Mutating a minibinder against a hydrogenase expression/formation protein

The target is a hydrogenase expression/formation protein from Pseudomonadota.

Target sequence: AALAAAAHAAAAPELPASDTHPSGVMNAPAILTEVRDQVARWRAGAAPHVINLTLLPLSSEDGAFIDAVLGGGPVSVLSRGYGNCRIASTGVVHCWRIAYFNSQDTLILNTIEITDLPEIVQAAPEDIDDSHERLAQLIDWVEEA

Starting binder sequence: MPGVRLGFYELEVTYTDEDGEEHTFEPYPDAESDSPEVQEAAVDLFRAAAAYANGEASSEALRRAAREFLEALRRN

This is the structural model for those sequences.
Amino acid sequence: AALAAAAHAAAAPELPASDTHPSGVMNAPAILTEVRDQVARWRAGAAPHVINLTLLPLSSEDGAFIDAVLGGGPVSVLSRGYGNCRIASTGVVHCWRIAYFNSQDTLILNTIEITDLPEIVQAAPEDIDDSHERLAQLIDWVEEA
Amino acid sequence: MPGVRLGFYELEVTYTDEDGEEHTFEPYPDAESDSPEVQEAAVDLFRAAAAYANGEASSEALRRAAREFLEALRRN
């Protein structure tokens, strides 16, 4: 875990053991801190929350670390059509991973949602010639929430 | 809910049941439909999957929703 002291330390402490901090991981600890905080708020009655990973400068190592820490839940859903939407529960109840790829397999939405039912499920691929507008609306909704 | 649909070409649900066994529900080959009935059943299937993942329902409820989706596909 990214401890505050470790986050502020200029030099990695030299320990006799192997390097314990993730190499290439830069943004994942802050994202996971937000997940922890937002899950607590959700359980206290807050509205659903979306963390938009699409707009963040995430390395592949960040993504892998986030997925490893959250873990896998019991359910995965794949919807195929004009694009592919992958929706997976995580090891954190009420925490969901969502990836949406357009018809050219470009990742256009990558989120963590804290909710009992992910809202992306309601976007129709066929309405998506207005799709750029609808995806933009979903992205705008995510950014403004 | 607004009239938004999941992709109508395929809806695949994978789940791990209470005994730790993994299952995948896939529609028939060539099964696709844009009928309102099929899309409502797809939403109901996703809701059942979410309820299972949230600990609010059994995997049997999820399997029932999957069967209802399959029947809706056959009718349309």
């Amino acid at each position: 875990a990214a401890l505050a002291a470790a986050a502020h330390a200029a030099a990695a402490p030299e320990l006799p053991a192997s390097d314990t901090h993730p190499s290439g991981v830069m943004n994942a600890p802050a994202i996971l801190t937000e997940v922890r905080d937002q899950v607590a708020r959700w359980r206290a009655g807050a509205a659903p929350h979306v963390i938009n990973l699409t707009l963040l400068p995430l390395s592949s190592e960040d993504g892998a670390f986030i997925d490893a820490v959250l873990g896998g839940g019991p359910v995965s859903v794949l919807s195929r059509g004009y694009g592919n939407c992958r929706i997976a529960s995580t090891g954190v109840v009420h925490c969901w991973r969502i990836a949406y790829f357009n018809s050219q397999d470009t990742l256009i939405l990558n989120t963590i949602e804290i909710t009992d039912l992910p809202e992306i499920v309601q976007a129709a691929p066929e309405d998506i010639d207005d799709s750029h507008e609808r995806l933009a609306q979903l992205i705008d909704w995510v950014e403004e929430a | 809910m607004p009239g938004v649909r999941l992709g109508f070409y395929e809806l695949e649900v994978t789940y791990t049941d209470e005994d730790g066994e993994e299952h995948t529900f896939e529609p028939y080959p060539d099964a696709e439909s844009d009928s309102p009935e099929v899309q409502e059943a797809a939403v109901d299937l996703f809701r059942a999957a979410a309820a299972y993942a949230n600990g609010e329902a059994s995997s049997e409820a999820l399997r029932r929703a999957a069967r209802e989706f399959l029947e809706a596909l056959r009718r349309n």

All structures and effects described here are predictions from a model, and none has been checked by experiment.

1. What does Met1Ser/Thr16Ile do to the starting binder? Prediction: The pair is predicted to be beneficial. In the binder's first strand, Ile16 keeps threonine's backbone hydrogen bond to target Pro74 and adds packing against it, as suits a nonpolar side chain beside a proline ring. Loop position 1 makes no lasting contact either way, so Ile16 is the likelier contributor. This design becomes the current lead.

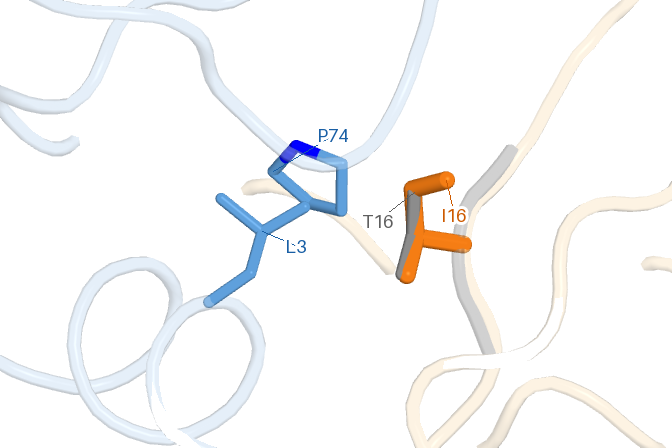
Thr16Ile near target Leu3 and Pro74, with the old side chain gray, the new one orange and target residues blue. Here and below, any dashes link polar atoms that lie close in one sampled model; only those that persist from model to model count as bonds in the text.

2. How does Phe46Thr/Arg47Gly, in the binder's first helix, compare with the current lead? Prediction: It is expected to be deleterious. Phe46 lies against target Val77, Ile87, Leu117, Pro118 and Val121, whereas threonine only grazes Leu117 and Val121. Glycine gives up Arg47's contact with Leu117, and the binder moves, losing Tyr9's backbone bond to target Arg80. Small residues probably leave this hydrophobic patch underfilled.

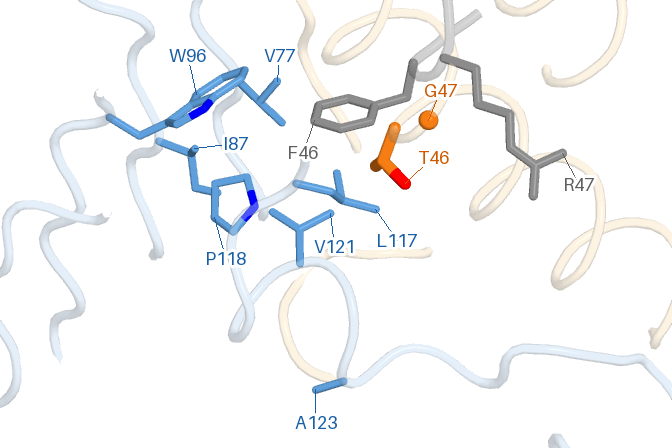
Phe46Thr/Arg47Gly with target Val77, Ile87, Leu117 and Val121.

3. What follows from Val4Leu in the binder's N-terminal loop together with Gln39Glu in its first helix? Prediction: The effect is predicted to be neutral. Leu4 reaches target Ile120, where valine had no stable partner, and position 39 stays out of contact. Binder Gly7 gains a hydrogen bond to target Ser79, but Tyr9's backbone bond and Glu10's salt bridge to target Arg80 disappear. Gains and losses may cancel, and the lead stands.

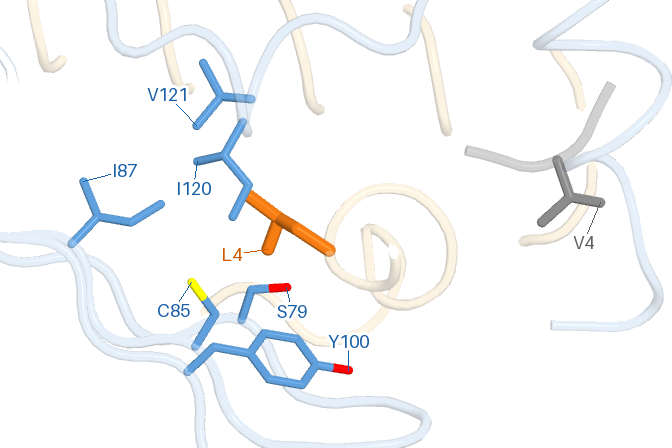
Val4Leu with target Ser79, Tyr100, Ile120 and Val121.

4. And what of Val4Leu/Ala42Arg? Prediction: This combination is predicted to be beneficial. Leu4 now settles against target Tyr100, Ile108 and Leu109, a fitting surface for a longer hydrophobic side chain. Binder Arg5 and Gly7 gain backbone hydrogen bonds to target Tyr100 and Ser79, although Arg47 leaves target Leu117 and Glu56 approaches the like-charged target Asp116. Helical position 42 makes no consistent contact before or after, yet design 3 suggests that Leu4 does not guarantee a gain. Both mutations enter the current lead.

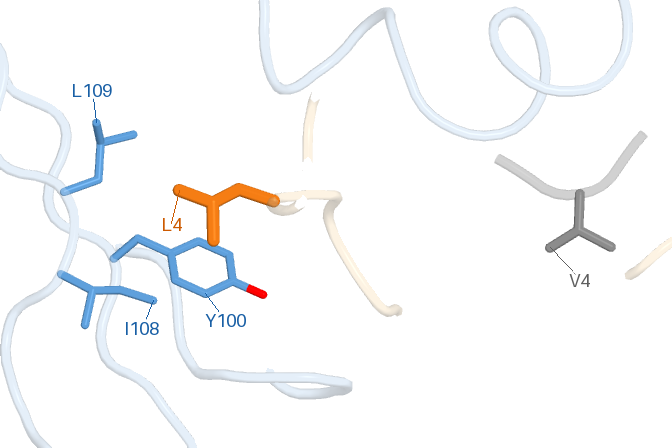
Val4Leu with target Tyr100, Ile108 and Leu109.

5. How does the binder fare with Tyr9Phe/Asp34Met? Prediction: The pair is predicted to be strongly deleterious. Strand residue Tyr9 bonds backbone to backbone with target Arg80 and rests against Gly81, while Phe9 merely brushes Arg80. Loop position 34 has no lasting partner in either form. The strand pairing seems to loosen, but the contacts do not show why removing a hydroxyl or changing that loop would cause this.

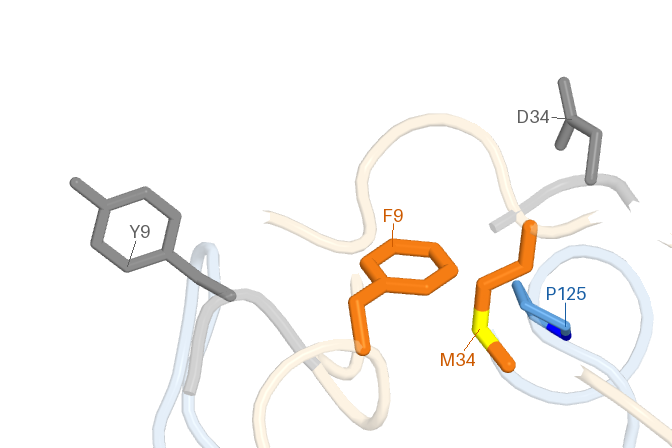
Tyr9Phe/Asp34Met with target Pro125.

6. What is the effect of Glu12Met/Thr14Asn in the binder's first strand? Prediction: A neutral result is expected, leaving the lead unchanged. The positions retain their backbone hydrogen bonds to target Leu78 and Ser76, respectively, and Met12 adds side-chain contact with Leu78. Pairing between strands uses main-chain atoms, which probably explains the tolerance.

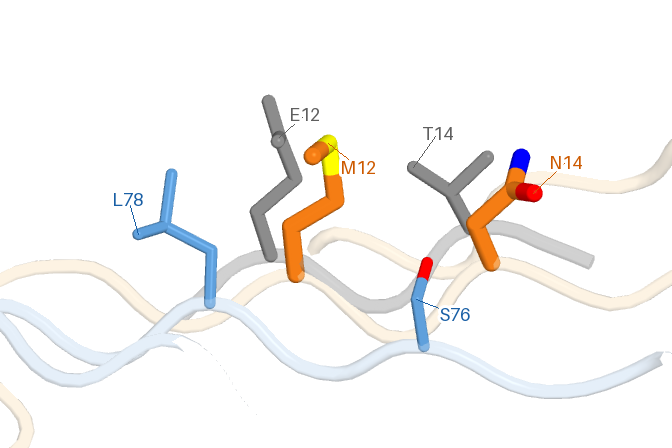
Glu12Met/Thr14Asn with target Ser76 and Leu78.

7. What happens when the binder's first helix carries Phe46Val/Ala49Ile? Prediction: The model finds it deleterious. Position 46 trades target Val121 for Gln122, and Ile49 only skims target Val75 and Leu117, little more than alanine did. In the altered fit, binder Leu4 loses target Tyr100, Ile108 and Leu109. Valine is hydrophobic but may be too short to replace the ring.

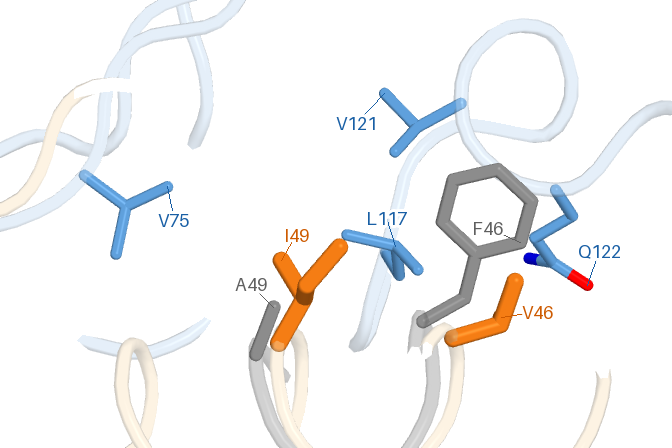
Phe46Val/Ala49Ile with target Val75, Leu117, Val121 and Gln122.

8. Where does Leu11Ile/Glu56Lys leave the binder? Prediction: These mutations are predicted to be deleterious. Strand position 11 switches from target Ser79 to Val77. Loop residue Lys56 removes the like-charge pairing with target Asp116 but hardly contacts it. Although the binder's helix gains packing, its N-terminal loop loses contacts with target Cys85, Tyr100 and Ile108, which may outweigh any electrostatic relief.

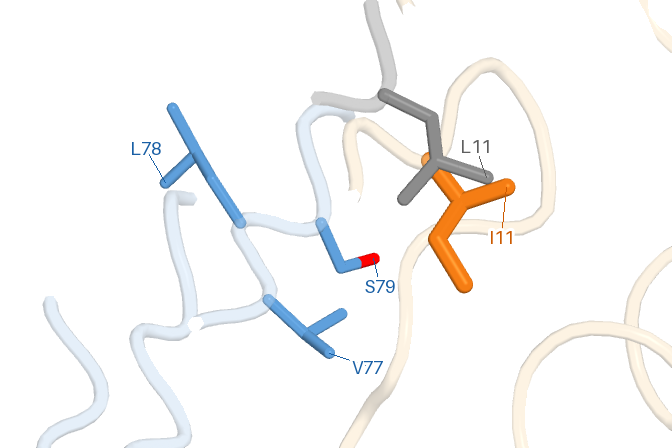
Leu11Ile with target Val77, Leu78 and Ser79.

9. How does Gly7Asp/Val13Ile affect the binder? Prediction: The outcome is computed to be neutral. Loop residue Asp7 preserves the backbone bond to target Ser79, contacts Gly81 and hydrogen-bonds to the Tyr82 backbone. In the strand, Ile13 meets target Val77 just as valine does. Binder Leu6 gains target Tyr100 while Leu4 loses Ile108. The new contacts bring no clear advantage, and the lead is kept.

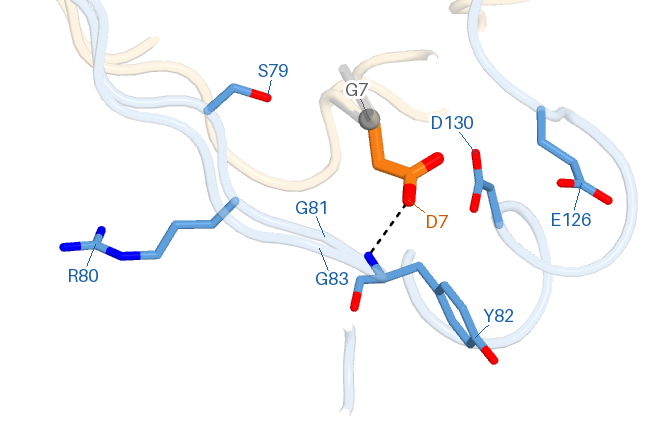
Gly7Asp with target Ser79, Gly81 and Tyr82.

10. What comes of Arg5Leu/Glu12His in the binder? Prediction: A deleterious effect is predicted. Loop position 5 loses its backbone bond to target Tyr100 and only brushes Ser79, while neighboring Leu4 leaves its hydrophobic site. Strand residue His12 keeps the backbone bond to target Leu78 and adds packing there, much like Met12 in design 6. The displaced loop is therefore the likelier cause.

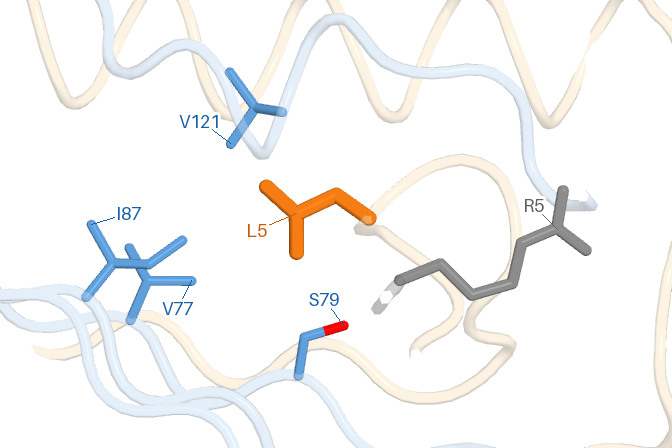
Arg5Leu with target Val77, Ser79, Ile87 and Val121.

11. What about Arg5Glu/Asp19Glu, both in binder loops? Prediction: This design is expected to be deleterious. Glu5 lacks the bond to target Tyr100 and just grazes Tyr82, and position 19 remains uninvolved. Binder Leu4 loses target Leu109, and Leu6 loses Cys85 and Ile120. Since both leucine and glutamate at position 5 accompany a disturbed loop, arginine may help position it, even though its bond uses the backbone.

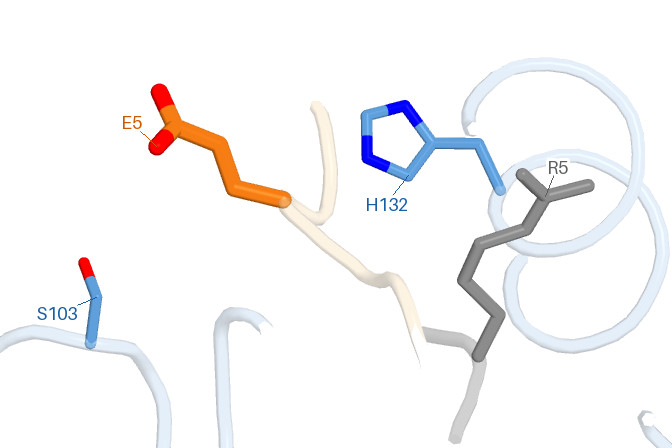
Arg5Glu with target Ser103 and His132.

12. How does the binder respond to Asn54Asp/Glu56Trp? Prediction: The change is predicted to be strongly deleterious. Helical Asp54 still touches target His94 and adds Val93, but loses asparagine's hydrogen bond to the Asp116 backbone. Aspartate lacks the amide donor, a plausible reason. Loop residue Trp56 ends the like-charge pairing with Asp116 without finding a partner, and binder Leu4 and Arg5 also lose contacts.

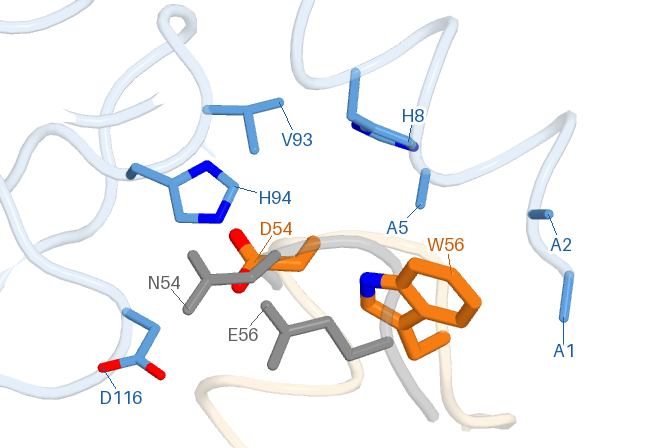
Asn54Asp/Glu56Trp with target Val93, His94 and Asp116.

13. What does Leu6Ile/Phe46Lys do to the binder? Prediction: It is computed to be strongly deleterious, and the binder cannot be placed reliably. In the current lead, loop residue Leu6 nestles against target Ser79, Cys85, Ile120 and Val121, and helical Phe46 also meets Val121. Altered branching and a new charge could both disrupt this largely nonpolar area, but their effects cannot be separated.

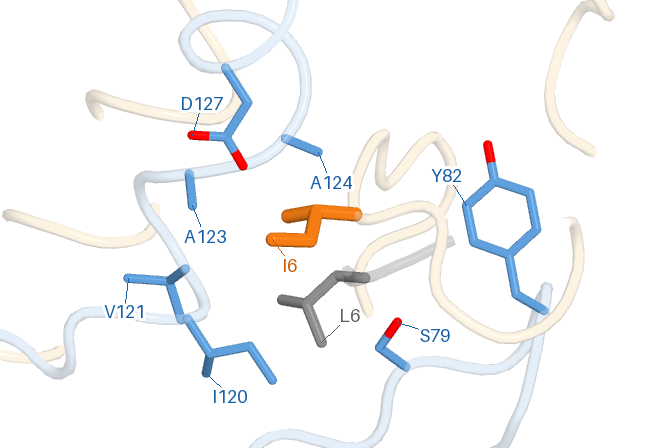
Leu6Ile with target Ser79, Ile120 and Val121.

14. How does Glu10Leu/Glu12Leu fare in the binder's strand? Prediction: The model rates the pair as deleterious. Glu10 engages target Arg80 through backbone bonding, packing and a salt bridge, whereas Leu10 makes only glancing contact with Val77, Leu78 and Ser79. Leu12 retains its backbone bond to target Leu78, but the N-terminal loop loses contacts. The missing charge at position 10 is the more plausible explanation.

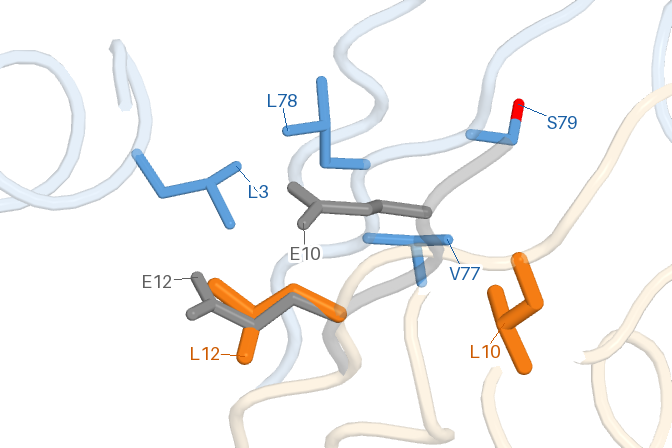
Glu10Leu/Glu12Leu with target Val77, Leu78 and Ser79.

15. What results from Leu4Tyr/Asn54Ser in the binder? Prediction: The mutations are predicted to be deleterious. Loop residue Tyr4 stays against target Ile108 and Leu109 and hydrogen-bonds to the Ile108 backbone, but loses Tyr100. Helical Ser54 only skims target Val93 and His94 and lacks the bond to Asp116, perhaps because it is too short. Either loss could be responsible.

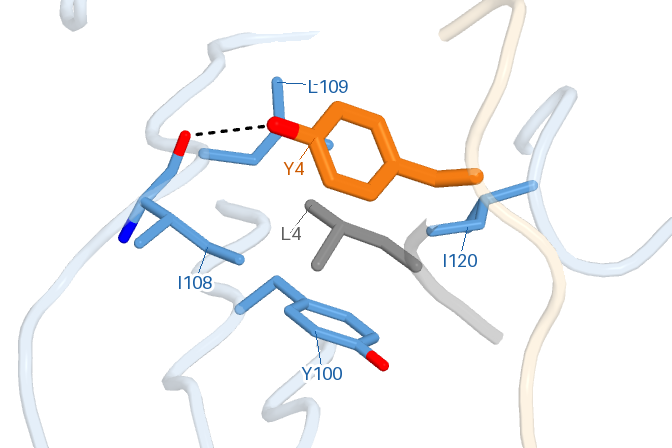
Leu4Tyr with target Tyr100, Ile108 and Leu109.

16. What is expected of Gly7Ala/Glu18Gln, both in binder loops? Prediction: The effect is predicted to be strongly deleterious. Ala7 loses the backbone bond to target Ser79, and position 18 has no lasting contact before or after. Binder Leu4 leaves target Leu109, and Leu6 leaves Ile120 and Val121. Crowding alone is an unlikely cause, since design 9 accommodates the larger aspartate. The loop may need glycine's flexibility or a compensating polar contact.

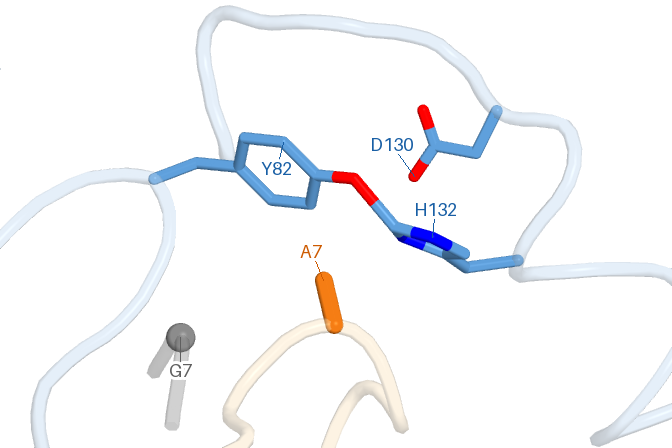
Gly7Ala with target Tyr82, Asp130 and His132.

17. How does the binder do with Leu6Pro/Tyr15Trp? Prediction: A deleterious outcome is expected. Pro6 abandons leucine's site around target Ile120 and Val121 and only grazes Pro125, while binder Leu4 and Arg5 also lose contacts. Strand position 15 stays marginal to target Pro74 and Val75 with either ring. Proline's short reach and constrained backbone probably unsettle the loop.

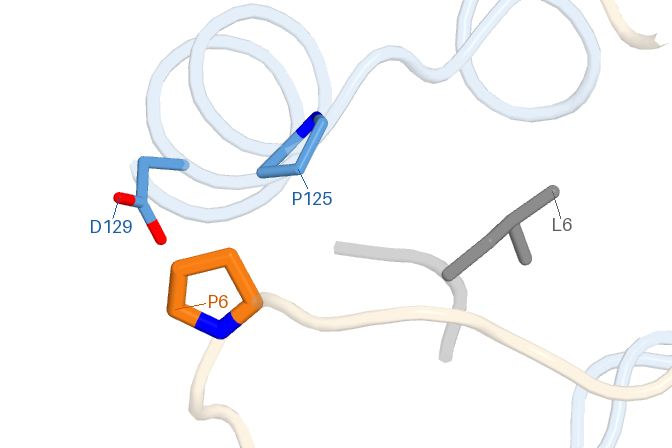
Leu6Pro with target Pro125 and Asp129.

18. What does Glu10Gln/Tyr52Glu mean for the binder? Prediction: It is predicted to be strongly deleterious, with no dependable binding arrangement. Glutamine cannot form the salt bridge that strand residue Glu10 makes with target Arg80, and glutamate replaces the helical Tyr52 ring that rests against target Pro74. Either loss, or both, may matter.

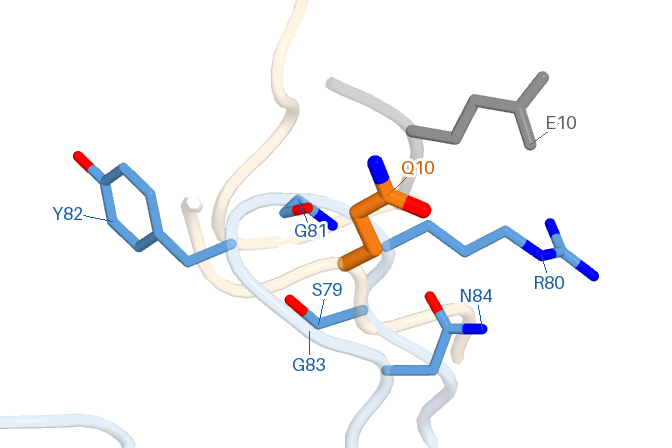
Glu10Gln with target Ser79, Arg80 and Gly81.

The best design overall is design 4, which carries Met1Ser/Val4Leu/Thr16Ile/Ala42Arg relative to the start and has a confidently predicted interface.

Final binder sequence: SPGLRLGFYELEVTYIDEDGEEHTFEPYPDAESDSPEVQEARVDLFRAAAAYANGEASSEALRRAAREFLEALRRN

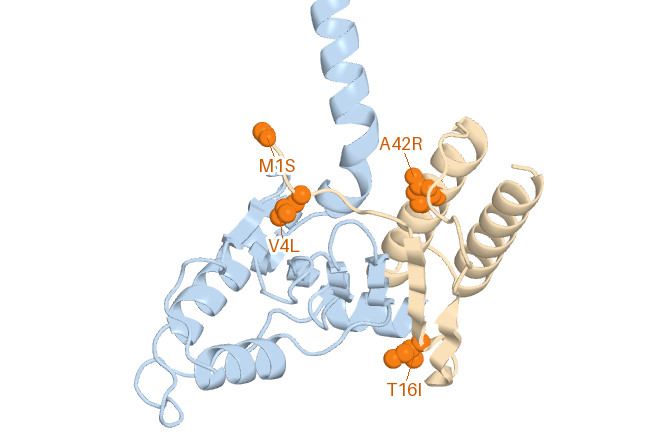
The final complex, with the target pale blue, the binder pale orange and side chains that differ from the start as orange spheres.

What does this target want from a binder? Because the mutations come in pairs, individual preferences are inferences. The predictions favor a strand whose backbone pairs with target Pro74, Ser76, Leu78 and Arg80, with tyrosine at binder position 9, an acidic residue at 10 for Arg80 and a nonpolar one at 16 for Pro74. Positions 12 to 14 tolerate some variation.

In the binder's N-terminal loop, they favor Leu4 against target Tyr100, Ile108 and Leu109, and Leu6 against Cys85, Ile120 and Val121, supported by Arg5 and by glycine or aspartate at 7. In the helix, they favor a large hydrophobic residue at 46 beside target Val121, the small Ala50 and Ala53 against Trp96, Tyr52 against Pro74, and the Asn54 amide for the Asp116 backbone.

The predictions argue against shrinking or charging position 46, removing the charge at 10, replacing Asn54, or accepting a new local contact that costs the N-terminal loop its hold on the target.